Mutations in a nanobody directed against nitrogen regulation protein C

The binder, a nanobody, covers a largely helical surface of nitrogen regulation protein C from Alcaligenaceae, where nonpolar side chains lie among charged ones. All structures and effects on binding described here are computed, and none is measured.

Target sequence, possibly one domain of the protein: MKTNSFNKKQATEKHVKANKADEENKLTNKNRPFTMDLMTNREREIFLLIKKGLTSKECAIALDLSVRTVEVHRTNLIQKYNVKNIVELVFRINQEERIKNKHP

Starting binder: QVQLVESGGGLVQAGGSLRLSCAASRSSGFIYRMGWYRQAPGKQRELVADITSLERTNYADSVKGRFTIARDNAKNTAYLQMNSLKPEDTAVYYCNARVVGGEENELWGQGTQVTVSS

The predicted pose of the binder on its target:
């Protein structure tokens, strides 16, 4: 309980400002293509292993990273693509690849 | 059960080429790295080259520019193209695979003799 406590009185205007900034970020990200080109090299490495079904622990072993480092990169991917979780990102990336294959 | 099936090797004259292959049977785990080590008589086993499932490569300094490693992920097979071979490359070459999510973490082939005559 904390973020909403300051919003009560300010909610009319500052809540609109905060929500407007968030909406602008979401609108900017909504047209972002679901391709791996937007990933950093480390994000791409982790994402490709996740697509193959590896857990964060298995990714960490495969890449010689800590599990926490892998989880940080998973979170960065979620935020970059404005998705609910990594499973949604895998689904949307795969769906985008299917669409490209239908329109050669 | 996972096994590494090695092929290639043999006798070749200096300056010649050989191509080694290493195929893993279907595995209960995920092979994240495959490669070759070699051991000459009286020497310690040394890494020659390896390649990850993401196709990142690593080479011993002694073989850079002469050897090329590649991987076919669909077949779980790695290939080592050895060009400009030297007598110093004479050794037994062992395929190695590193695995996660299975019972075994590391697999070794039986070894393949490579002999380079002057």

Residues are numbered sequentially along each chain, without an antibody numbering scheme. Initially, binder F30 and Y32 lie in CDR1, L54 and R56 in CDR2, and V100 in CDR3, and all meet the target. Each mutant is built from and compared with the reference, the best design up to that point.

The first mutant is F30->Y/E55->G/G101->R. Binder F30 rests against target L49, K52 and L54, while E55 in CDR2 has no stable contact and G101 in CDR3 grazes target E58. This variant is predicted to gain affinity and becomes the reference. Y30 keeps the same neighbors, and G55 makes no lasting contact. R101 lies along target E58, forms a salt bridge with it and hydrogen bonds to the backbone of target G53. These polar interactions could explain the gain, but the mutations are not tested separately.

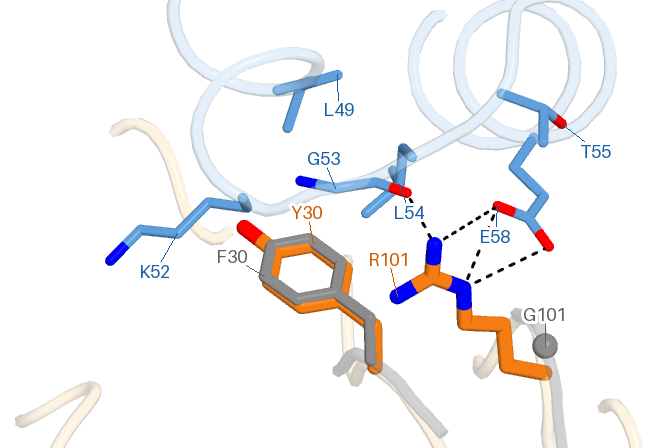
F30->Y and G101->R near target L49, K52, G53, L54, T55 and E58, with old side chains gray, new ones orange and target residues blue. Dashes in these pictures mark polar contacts in a single prediction; the discussion ignores those that don't recur across predictions.

L54->Y alters the binder leucine that sits against target E45, L48 and L49. In a word, the predicted binding is worse. The mutant cannot be placed reliably on the target, so its contacts are unknown. Either the larger ring or its polar hydroxyl might be awkward among these leucines.

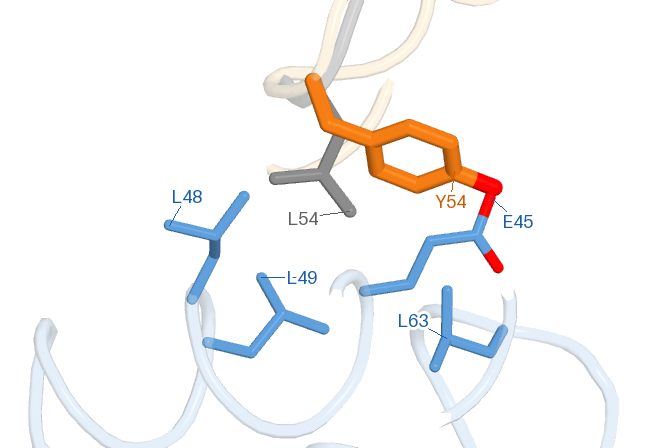
L54->Y, laid onto the reference pose, with target E45, L48, L49 and L63.

S53->Y replaces a CDR2 serine that only brushes target L49. The mutation is expected to render the binder far less potent at binding, and no dependable complex emerges. A small residue at the edge of the contact may have no room to grow into a ring.

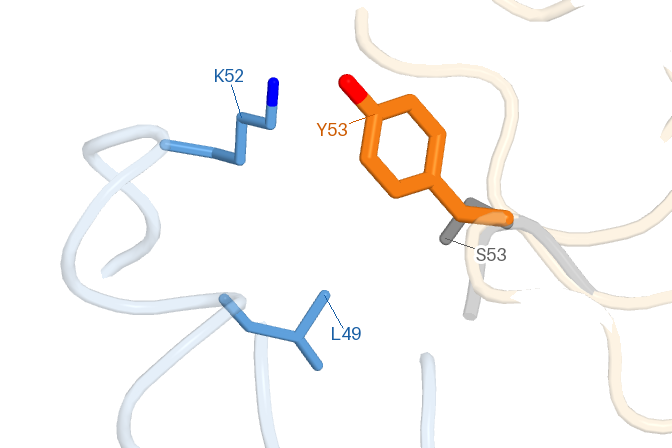
S53->Y, laid onto the reference pose, with target L49 and K52.

S53->M puts a flexible, nonpolar chain in place of the same serine beside target L49. This form is modelled as gripping the target much less tightly, again with an uncertain placement. Since both a ring and a pliable chain fail, the position probably needs a small residue, or serine's hydroxyl in particular.

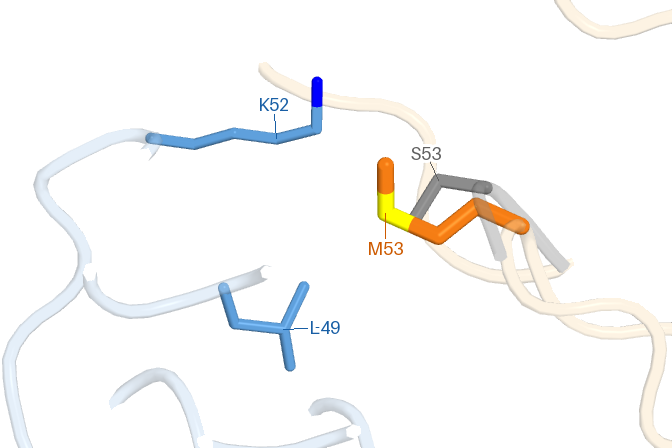
S53->M with target L49 and K52.

L54->F returns to the binder leucine that meets target E45, L48 and L49. The variant is predicted to gain affinity and becomes the reference. F54 retains those partners and also reaches target L63, while binder R101 adds a hydrogen bond to the backbone of target K52. The ring appears to fill this leucine-rich site more completely. Tyrosine's poorer result therefore points to its hydroxyl, which may be too polar or too long for the site.

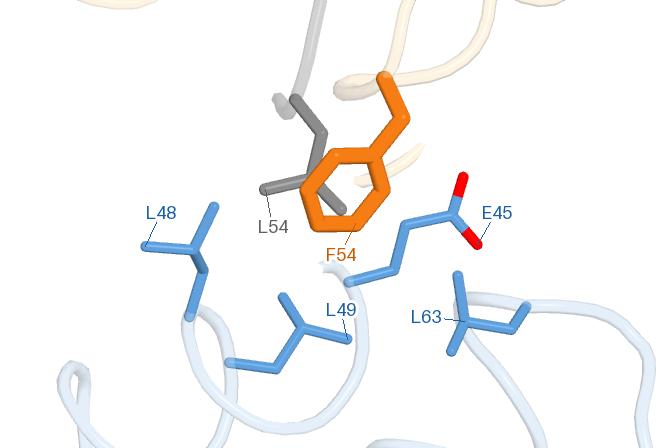
L54->F with target E45, L48, L49 and L63.

Y32->L changes the CDR1 tyrosine that covers target I61 and A62. The computed outcome is far worse, and the binder's position becomes uncertain. Leucine is nonpolar enough for these partners but may lack the reach and flat face needed to cover them.

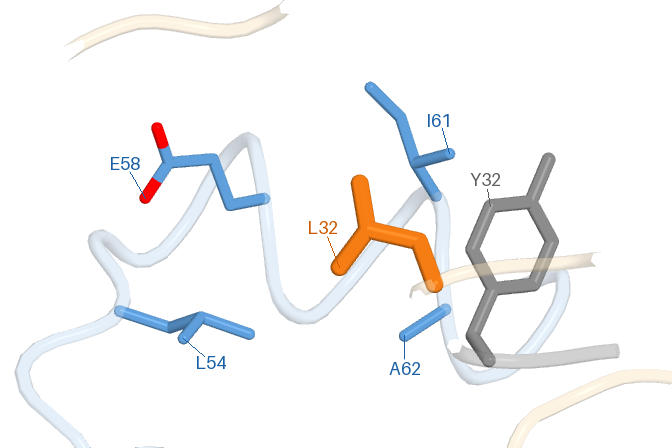
Y32->L with target L54, E58, I61 and A62.

S28->D adds a negative charge at a CDR1 position with no persistent target contact. The mutation is expected to leave the binder about equally potent, and it is not carried forward. D28 also stays clear of the target, which probably explains the tolerance. Binder R101 picks up a contact with target G53, to no evident benefit.

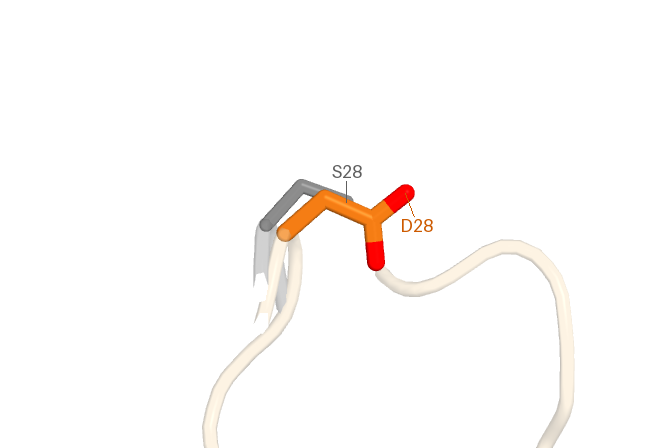
S28->D, with no target residue close enough to be drawn.

Y30->D/Y32->F/F54->T alters three binder rings: Y30 against target L49, K52 and L54, Y32 against I61 and A62, and F54 against E45, L48, L49 and L63. This form is predicted to grip far less tightly and has no trustworthy binding geometry. Aspartate and threonine give up much nonpolar surface, a likely cause. The effect of the conservative Y32->F cannot be separated from theirs.

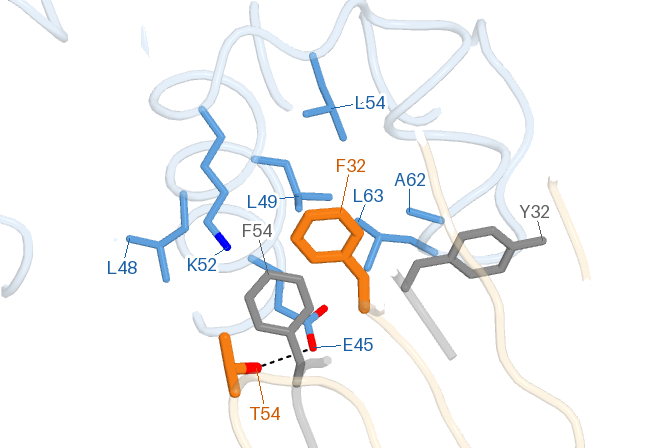
Y32->F and F54->T with target E45, L48, L49, K52, L54, A62 and L63.

V100->R replaces the CDR3 valine nestled against target L54, E58 and I61. The variant is expected to lose much of its affinity, and the complex cannot be modelled with confidence. Arginine could in principle pair with target E58, but a long, charged chain probably fits poorly between the neighboring leucine and isoleucine.

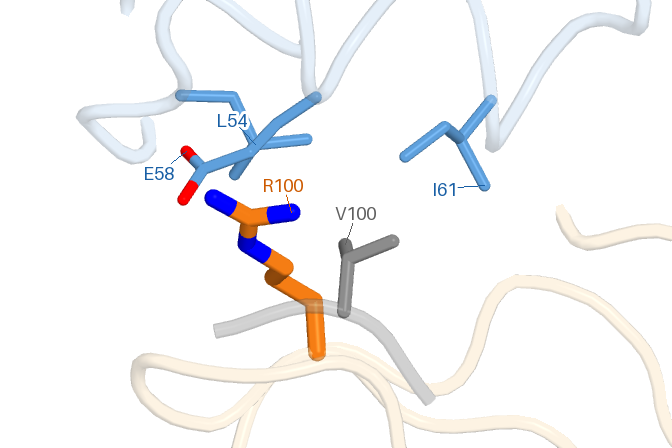
V100->R, laid onto the reference pose, with target L54, E58 and I61.

In S28->D/F54->L/N105->D, binder S28 and the CDR3 residue N105 start without stable contacts, while F54 touches target E45, L48, L49 and L63. The prediction, in a word, is worse. Neither aspartate engages the target, the restored leucine falls short of target L63, and R101 loses its hydrogen bond to target K52. Reversal of the earlier phenylalanine gain is the simplest explanation. S28->D is neutral alone, but N105->D may also contribute.

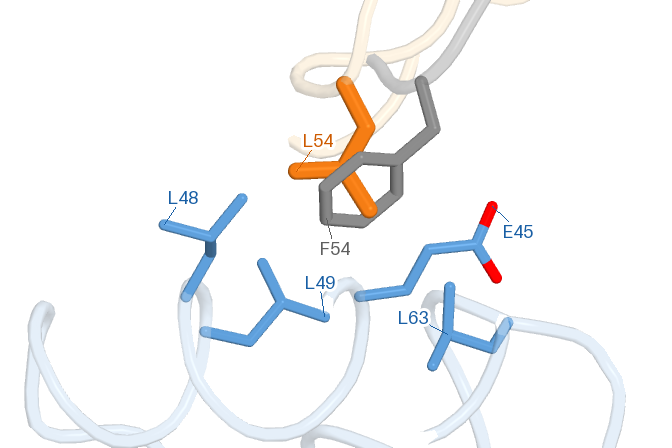
F54->L with target E45, L48, L49 and L63.

F54->V shortens the binder side chain that spans target E45, L48, L49 and L63. It is predicted to make the binder far less potent at binding. Valine still meets target E45 and L49 but misses L48 and L63, and the bond from R101 to the target K52 backbone disappears. Nonpolar character alone seems insufficient here, since the side chain must also reach across the site.

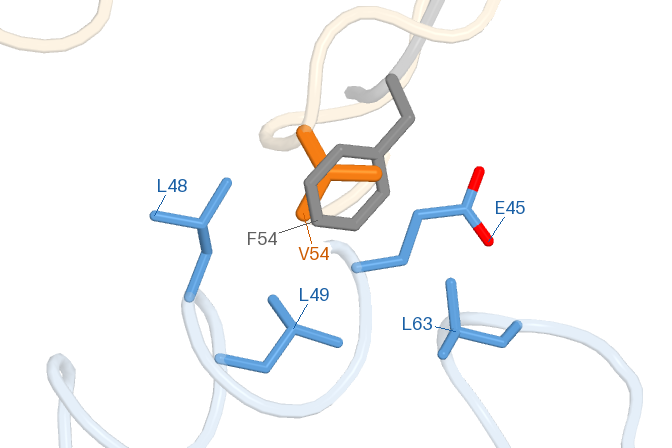
F54->V with target E45, L48, L49 and L63.

V100->Y introduces a ring where binder valine contacts target L54, E58 and I61. The modelled grip is much looser, and the binder finds no convincing placement. Together with the arginine result, this suggests that the space is too confined for a large side chain, charged or not.

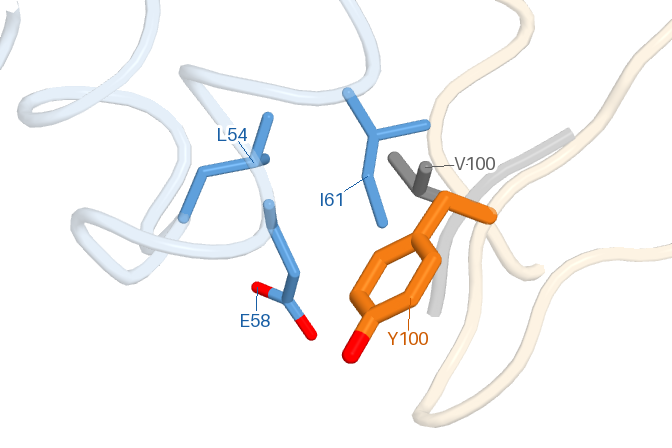
V100->Y, laid onto the reference pose, with target L54, E58 and I61.

Y30->D/Y32->F/V100->W changes the binder residues facing target L49, K52 and L54 (Y30), I61 and A62 (Y32), and L54, E58 and I61 (V100). The variant is predicted to lose affinity sharply, and its contacts cannot be assigned. Tryptophan may crowd position 100, and aspartate sets a charge beside target leucines, but no single mutation can be blamed.

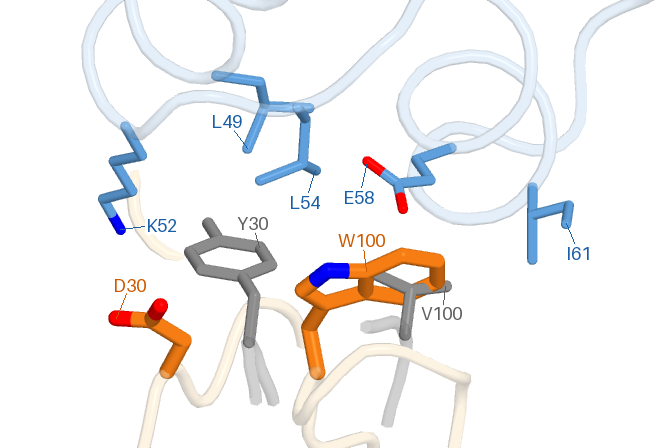
V100->W and Y30->D with target L49, K52, L54, E58 and I61.

R101->L removes the binder arginine that hydrogen bonds to the backbone of target K52 and G53 and leans on target L54 and E58. The computed binding is worse. L101 touches only target L54. In addition, binder Y30 loses target L54 and V100 loses target I61. Leucine's side chain cannot donate hydrogen bonds or complement a glutamate, and the wider losses suggest that arginine helps seat the neighboring residues in this reference.

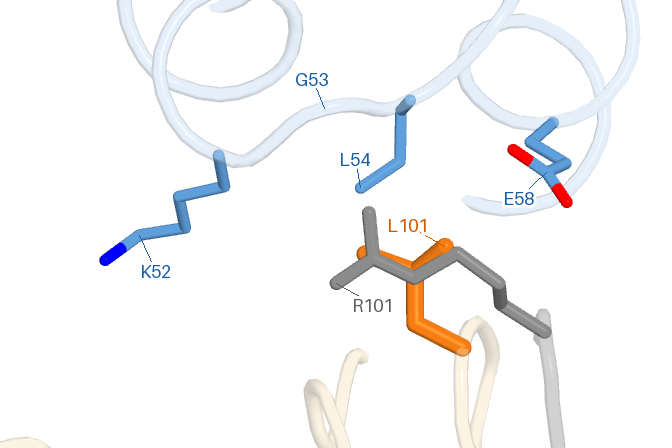
R101->L with target K52, G53, L54 and E58.

F54->P substitutes proline for the binder ring lying against target E45, L48, L49 and L63. The mutation is expected to render the binder much less potent, and no reliable pose is obtained. Proline probably offers too little reach, as valine does, and may also distort the CDR2 backbone.

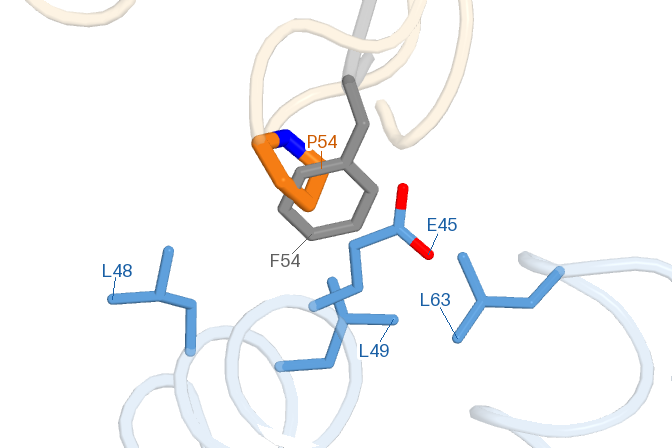
F54->P with target E45, L48, L49 and L63.

Y30->F/F54->L/R101->F affects binder Y30, beside target L49, K52 and L54, and F54, beside target E45, L48, L49 and L63. It also replaces R101, which bonds to the target backbone and contacts L54 and E58. This form is predicted to hold the target far less tightly, and its orientation is unresolved. The smaller residue at 54 and the missing arginine may compound each other, while the part played by Y30->F is unknown.

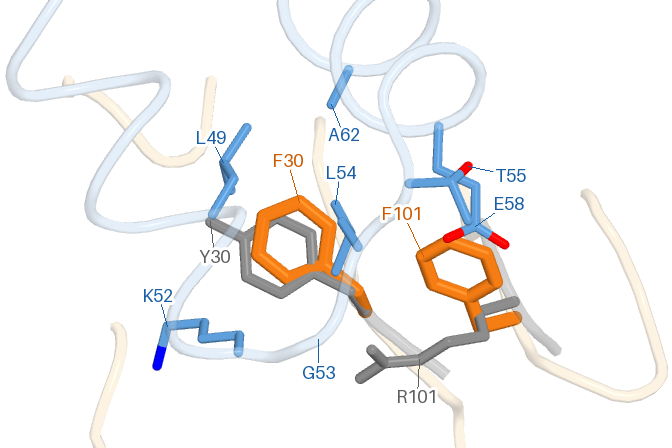
R101->F and Y30->F, laid onto the reference pose, with target L49, K52, G53, L54, T55, E58 and A62.

N105->Y changes a CDR3 asparagine that has no lasting contact with the target. The variant is predicted to gain affinity and becomes the reference. Y105 makes no stable contact either, but its neighbors change partners. The backbone of binder G102 now hydrogen bonds to target E58, and binder E104 settles against target I61. Meanwhile V100 leaves target L54, and R101 gives up its bonds to target K52 and G53. Tyrosine may act indirectly by reshaping CDR3, although the contacts do not show why this exchange is favorable.

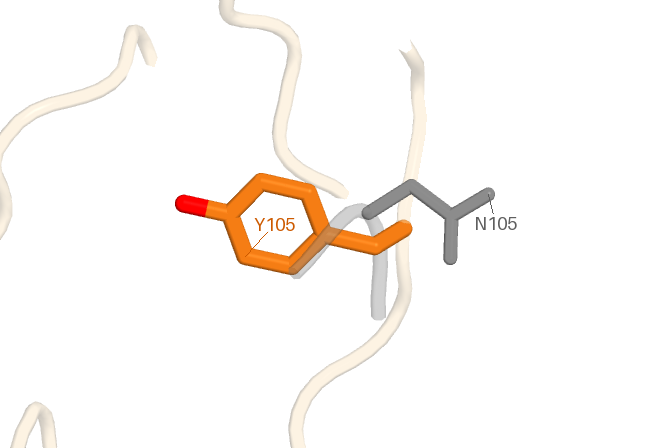
N105->Y, with no target residue close enough to be drawn.

V100->I adds one carbon to the binder valine, which now contacts target E58 and I61. In a word, the predicted result is worse. I100 has the same partners, so the contacts do not explain the loss. Mild crowding would be consistent with the much larger penalties for arginine and tyrosine.

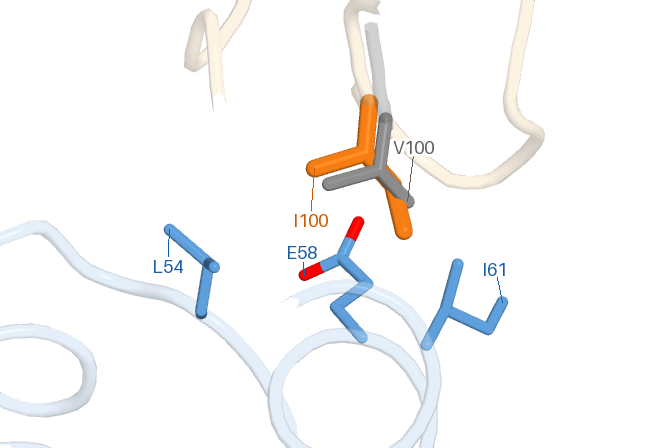
V100->I with target L54, E58 and I61.

T52->S removes a methyl group from a binder CDR2 residue with no persistent target contact. The mutation is expected to leave binding potency about the same, and the reference is retained. S52 does not engage the target either, so the methyl group appears to matter little.

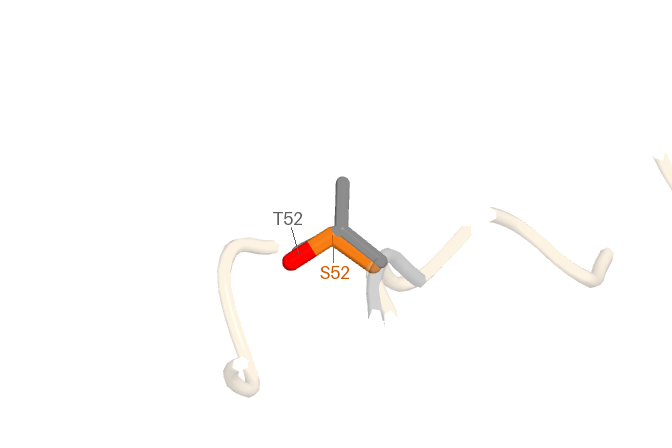
T52->S, with no target residue close enough to be drawn.

The best design overall carries F30->Y/L54->F/E55->G/G101->R/N105->Y. It is predicted to bind far better than the starting nanobody, with moderate confidence in the modelled interface.

Final binder: QVQLVESGGGLVQAGGSLRLSCAASRSSGYIYRMGWYRQAPGKQRELVADITSFGRTNYADSVKGRFTIARDNAKNTAYLQMNSLKPEDTAVYYCNARVVRGEEYELWGQGTQVTVSS

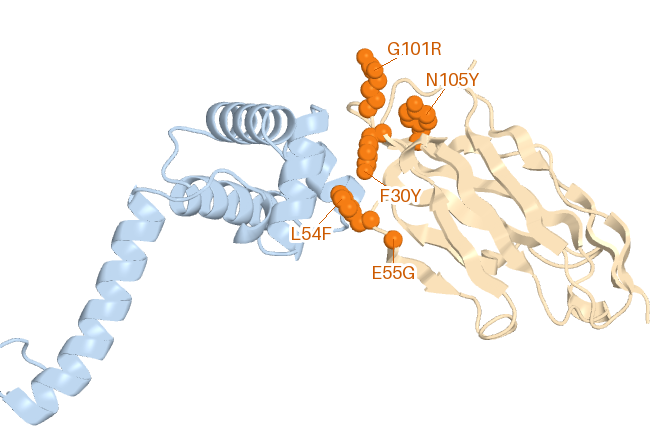
The whole final complex, with the target pale blue, the binder pale orange and side chains that differ from the start as orange spheres.

The predictions favor a binder that covers the target's nonpolar patches with aromatic rings. At binder position 54, phenylalanine spans target E45, L48, L49 and L63, and does better than shorter residues or tyrosine. Y32 covers target I61 and A62, where leucine is a poor substitute. Y30 lies against target L49, K52 and L54, although its advantage over phenylalanine is never isolated. Beside these rings, binder R56 forms a salt bridge with target E45 despite the nearby positive charge of target R42, and it is never varied.

In CDR3, the predictions favor a compact valine at 100, against target E58 and I61, and a loop arrangement that brings the G102 backbone to target E58 and E104 to target I61. Tyrosine at 105 seems to support this arrangement without itself engaging the target. Arginine is preferred to leucine at 101, though that comparison precedes N105->Y and R101 is not among the final contacts. The tested mutations at binder positions 28 and 52 make little difference. The changes to avoid, on these predictions, are larger side chains at 53 or 100, loss of the ring at 32, and small or polar residues at 54.